Stepwise changes to a minibinder against an RloB domain-containing protein

Target, an RloB domain-containing protein from Bacteroidota: MSRSRAKRKKRKMNPTYWVFCEGETEEAYINFLKSHFRLPSIQIKAKVKGNSINQNYIAQYLKGAFTTSKDQVFLLYDIDAPKMLDRLCKIEDCELLISNPCIEFWFLLHYKNHKAVCKEAFCIKELKNRNGKYRKGIIDDQLLEKLVDKMDKAIERAKALDSPKNPSSTLYRLVELLKEA

Starting binder: MSRLEMLRWIKDMIEMIIKAIRAAMRRNIKQAGSSAEQFKAQEEFQEPIRIFRKALIEVERLIEEEEARQ

All structures and binding effects below are computed predictions, not experimental findings.

Step 1. E43L replaces a glutamate in binder helix 2 that forms a salt bridge with target R173 but lies near the like-charged target E95. The predicted outcome is a gain of affinity. L43 packs against R173, and binder E47 takes up a salt bridge to that arginine. Leucine probably relieves repulsion while covering the arginine's aliphatic stem. This variant becomes the parent.

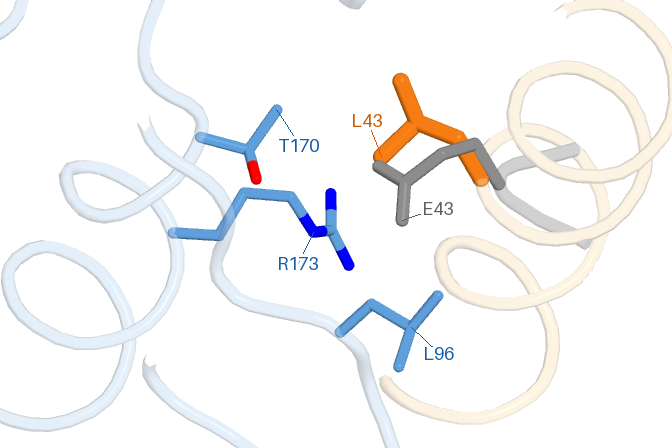
E43L with target L96, T170 and R173; close-ups show the old side chain in gray, the new in orange and target residues in blue. Each close-up shows one of several predicted models, with close polar atoms joined by dashes; the text goes by what most predictions agree on, which may be fewer bonds.

Step 2. R22K alters a helix 1 residue that grazes target D93, and Q42N shortens a helix 2 residue resting on target L96. The variant is predicted to bind better. K22 remains marginal, while N42 adds hydrogen bonds to the backbone of target C94 and L96. The shorter amide may suit this backbone, although neither change is tested alone. Both pass into the parent.

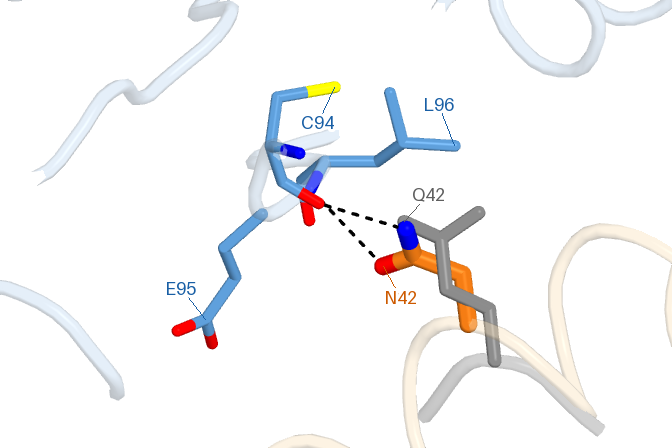
Q42N with target C94, E95 and L96.

Step 3. R8K falls at a helix 1 position without steady target contact, and Q46K at a helix 2 residue that lies against target E95 and bonds to the C94 backbone. The computed verdict is a loss. K46 preserves those contacts, but binder N42 loses its backbone bonds and binder R26 its packing on target E92. Lysine may disturb its neighbors, though the cause is uncertain. The parent stands.

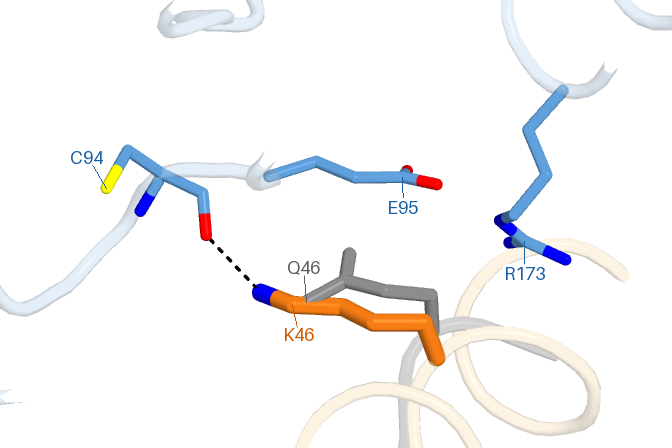
Q46K with target C94, E95 and R173.

Step 4. Q38K and R61H both lie in helix 2, where Q38 rests on target C89 and R61 has no lasting contact. The pair is predicted to leave binding essentially unchanged. K38 still meets C89, presumably because either side chain offers an aliphatic stem, and H61 remains unengaged. Neither is kept.

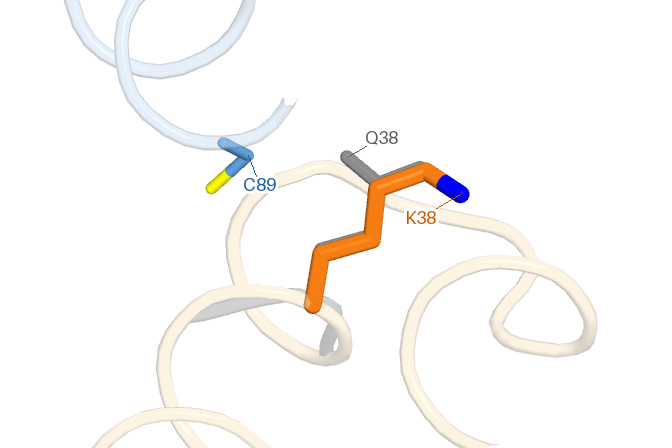
Q38K with target C89.

Step 5. S35T alters a helix 2 serine that touches target L85 and hydrogen-bonds to target D86, while Q46S shortens the glutamine beside target C94 and E95. The variant is expected to bind about equally. T35 retains a hydroxyl and the same contacts. S46 gives up the C94 bond, which therefore appears dispensable. The parent is unchanged.

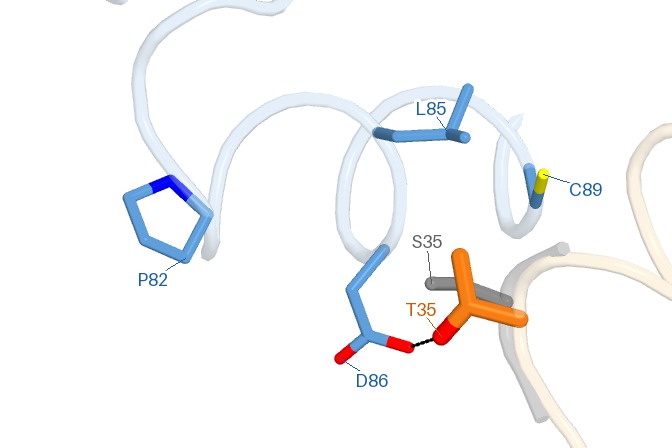
S35T with target P82, L85, D86 and C89.

Step 6. F39W and R50S are made in helix 2. F39 sits among target L85, L96, I98, S163, P164 and T170, while R50 pairs with target E95 and lies against R173 and L177. The predicted outcome is a large loss of affinity. W39 keeps most of its contacts, but S50 loses the salt bridge and scarcely reaches the target. Shortening R50 is a likely cause, though tryptophan's bulk may contribute. Both are dropped.

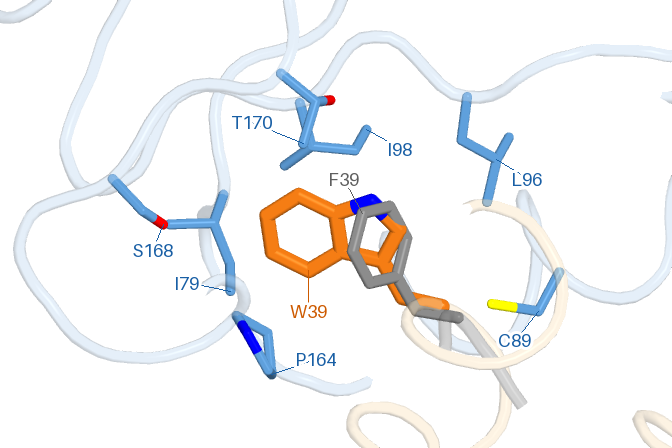
F39W with target I79, C89, L96, I98, P164, S168 and T170.

Step 7. N42D puts a charge on the residue bonded to the target C94 and L96 backbone, and I63A trims an unengaged helix 2 residue. In the model, the variant binds about as well. D42 loses those bonds, while binder K22 replaces R26 as the partner of target D93. The N42 bonds thus seem less important than steps 2 and 3 suggest. The parent is retained.

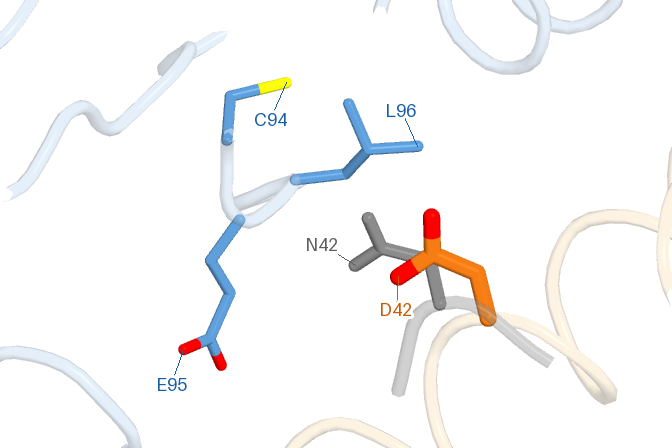
N42D with target C94, E95 and L96.

Step 8. F39L reduces the side chain in the largely hydrophobic patch around target L96, and Q46S again shortens the residue bonded to target C94. The computed verdict is neutral. L39 keeps target L96, S163 and P164 but no longer reaches L85, I98 or T170, and S46 loses its bond. The patch apparently does not require an aromatic ring. Neither change is carried forward here.

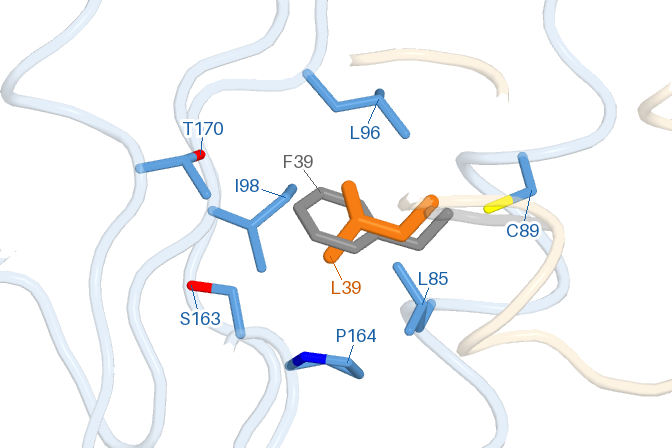
F39L with target L85, C89, L96, I98, S163, P164 and T170.

Step 9. F39L, in the same patch, is combined with R53Q, at a helix 2 arginine that touches and hydrogen-bonds to target Q72. The pair is predicted to help binding. L39 contacts target L96, I98, S163 and P164. Q53 keeps the Q72 bond, rests on target K70 and bonds to the S69 and D71 backbone. A compact amide plausibly fits this loop better, and step 8 points toward R53Q without isolating it. This variant becomes the parent.

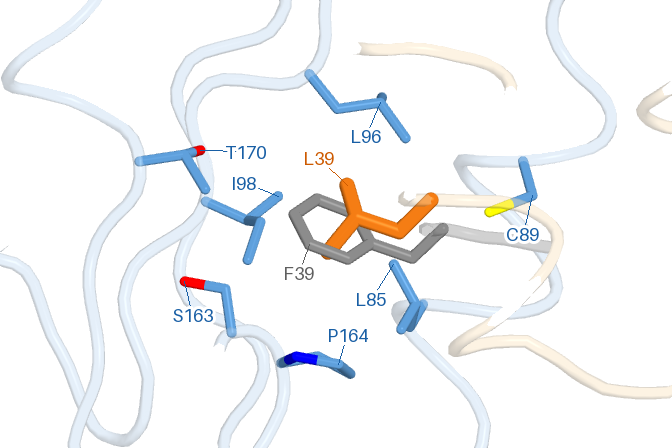
F39L with target L85, C89, L96, I98, S163, P164 and T170.

Step 10. E47D and I57T lie in helix 2, where E47 now lacks a steady contact and I57 packs against target P15 and K70. The variant is expected to bind worse. D47 gains a salt bridge to target R173, but T57 only brushes K70, and binder Q53 loses its backbone bonds. The larger, nonpolar isoleucine may help hold the helix against the target loop. The parent stands.

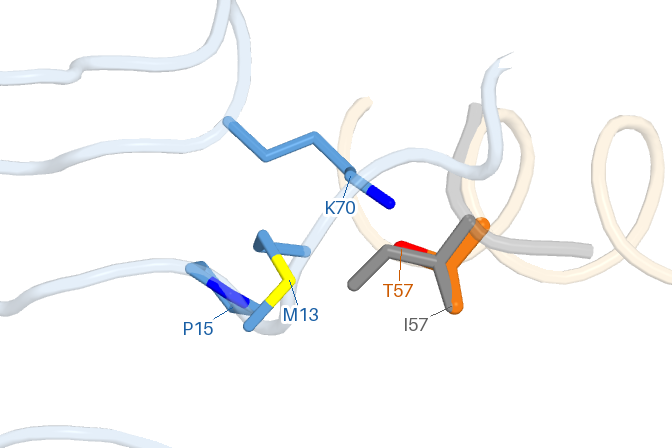
I57T with target M13, P15 and K70.

Step 11. E60D and E67V alter helix 2 glutamates that form salt bridges with target K70 and K9, respectively. The predicted outcome is no appreciable change in affinity. D60 maintains its bridge, whereas V67 makes no steady contact. The K9 pairing, near the helix end, probably contributes little. Neither change is kept.

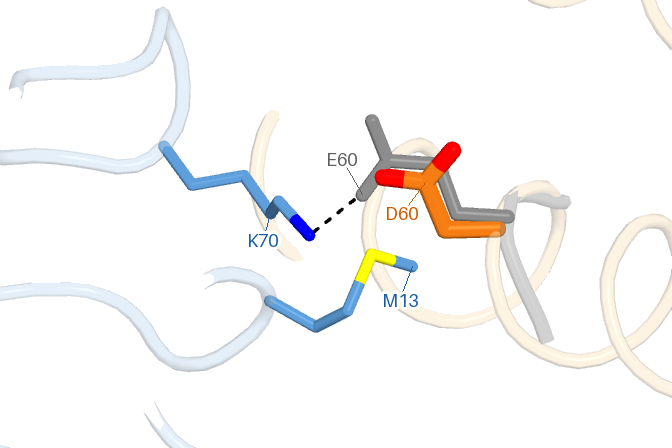
E60D with target M13 and K70.

Step 12. R26V removes a helix 1 arginine that lies against target E92 and pairs with D93, while L39K alters the leucine against target L96 and I98. The variant is predicted to bind far worse. The model finds no reliable binding arrangement, so new contacts cannot be assigned. Losing a salt bridge and placing a charge in a hydrophobic patch could each be responsible. Both are discarded.

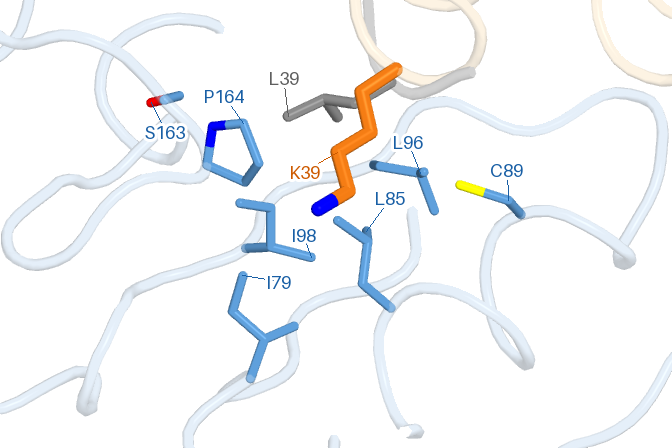
L39K, with the variant laid onto the parent's pose, beside target I79, L85, C89, L96, I98, S163 and P164.

Step 13. L43M replaces the leucine that now packs against target T170 and R173 and bonds to R173 through its own backbone. The computed verdict is neutral. M43 reproduces these contacts, suggesting that either medium-sized nonpolar side chain serves. The parent keeps leucine.

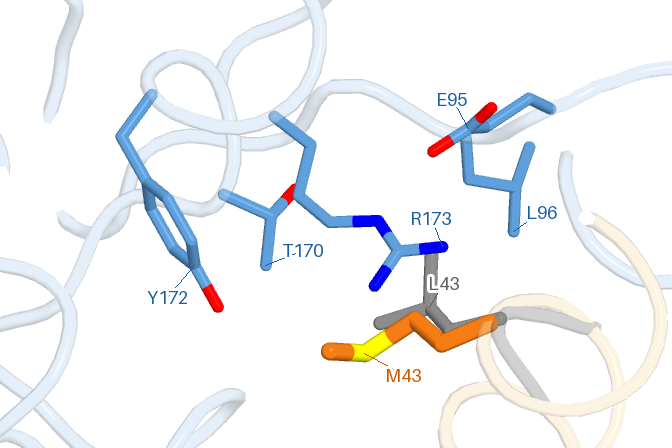
L43M with target E95, L96, T170, Y172 and R173.

Step 14. E15D shortens a helix 1 residue hydrogen-bonded to target S69, and K40E reverses a helix 2 charge that now has no steady partner. Together they have little predicted effect on binding. D15 keeps the bond and E40 stays unengaged, so either carboxylate seems adequate for S69. The parent is unchanged.

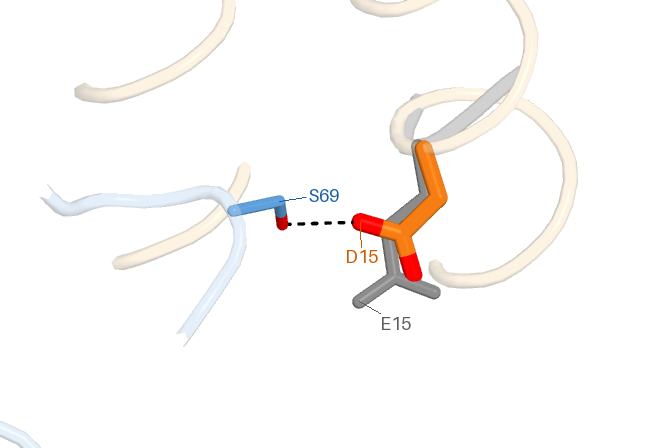
E15D with target S69.

Step 15. R26H and E60Y replace the binder's salt-bridge partners for target D93 and K70, respectively. The variant is expected to bind far worse. H26 still touches target E92, and Y60 rests on K70 and bonds to target S69, but both bridges disappear. Weaker charge complementarity is a plausible reason, with each change's share unknown. Neither is kept.

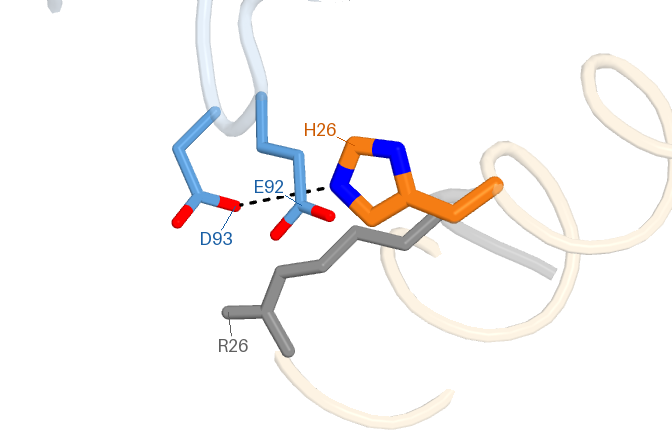
R26H with target E92 and D93.

Step 16. R26E reverses the charge facing target E92 and D93, and L56I alters a helix 2 residue lying against target K70. The predicted outcome is a large loss of affinity. The binder shifts, neither new residue holds a contact, and binder L39 moves from target L96 to C89. Repulsion from the acidic loop may contribute, even though binder K22 picks up D93. The parent stands.

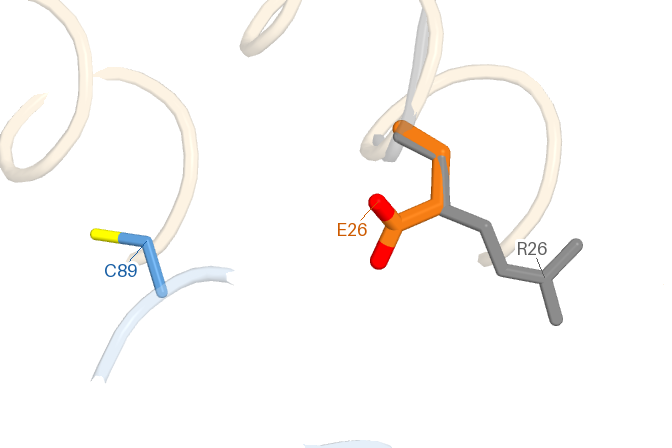
R26E, with the parent laid onto the new pose, beside target C89.

Step 17. R50N shortens the arginine that pairs with target E95, bonds to Q72 and touches L177, while E67W removes the partner of target K9. In the model, the variant binds far worse. N50 hydrogen-bonds to Q72 and E95 but cannot form a salt bridge, W67 is unengaged, and binder Q53 loses its backbone bonds. Since step 11 tolerates losing E67, R50N is the likelier cause. Both are dropped.

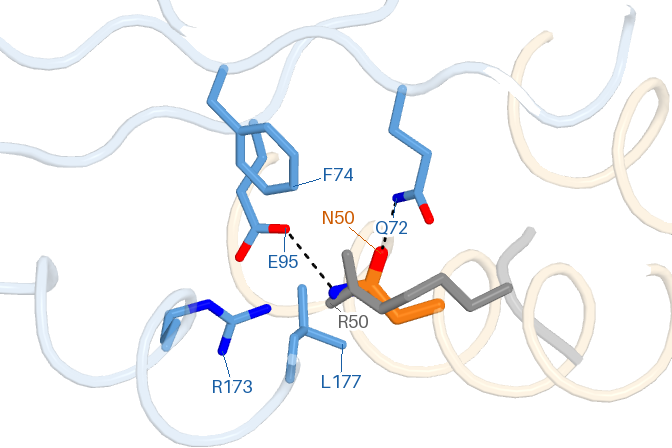
R50N with target Q72, F74, E95, R173 and L177.

Step 18. R8E reverses a charge in binder helix 1 that has no steady target contact. The computed verdict is neutral. E8 gains a salt bridge with target R11, but pairing with this basic N-terminal segment apparently adds little, perhaps because it is exposed to solvent. The parent is retained.

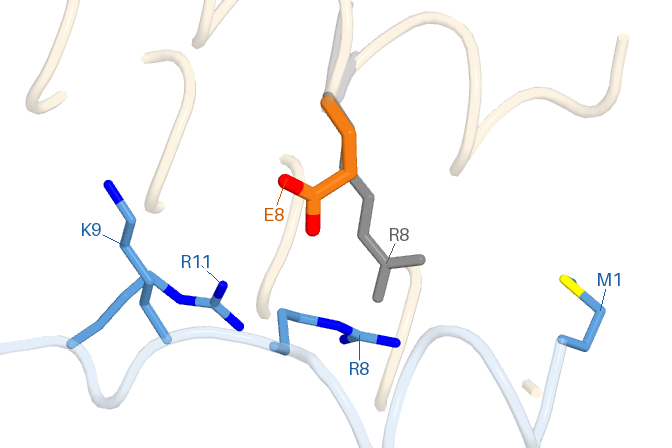
Binder R8E with target M1, R8, K9 and R11.

The best design comes from step 9 and carries R22K, F39L, Q42N, E43L and R53Q. It is predicted to bind far better than the starting binder, with a confidently modelled interface.

Final binder: MSRLEMLRWIKDMIEMIIKAIKAAMRRNIKQAGSSAEQLKANLEFQEPIRIFQKALIEVERLIEEEEARQ

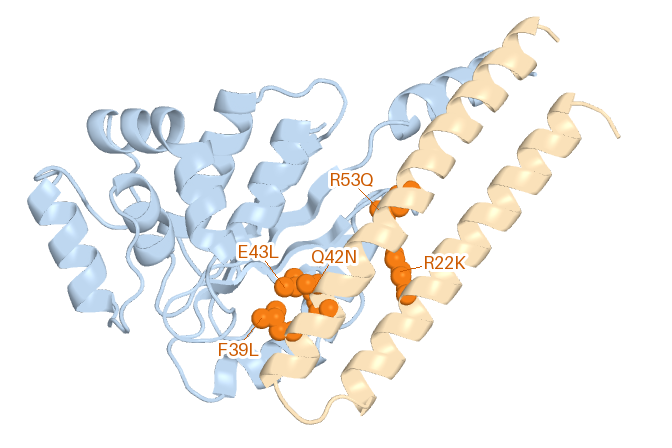
The final complex, with the target in pale blue, the binder in pale orange and side chains that differ from the start as orange spheres.

For this target, the predictions favor an interface carried mainly by binder helix 2. They favor leucine or phenylalanine at binder position 39 against target L96 and I98, and leucine or methionine at 43 against target R173. Glutamine at 53 suits the backbone around target K70, with nonpolar L56 and I57 and an acidic residue at 60 alongside. Asparagine at 42 fits the target C94 and L96 backbone, though its bonds appear replaceable.

The predictions also favor arginine at binder positions 26 and 50, facing target D93 and E95. Every variant lacking either is predicted to bind far worse, although each carries a second change. Replacing these arginines is best avoided and, on less direct evidence, so are lysine at 39 or 46 and threonine at 57. Extra salt bridges to the target's N-terminal segment bring no evident predicted benefit.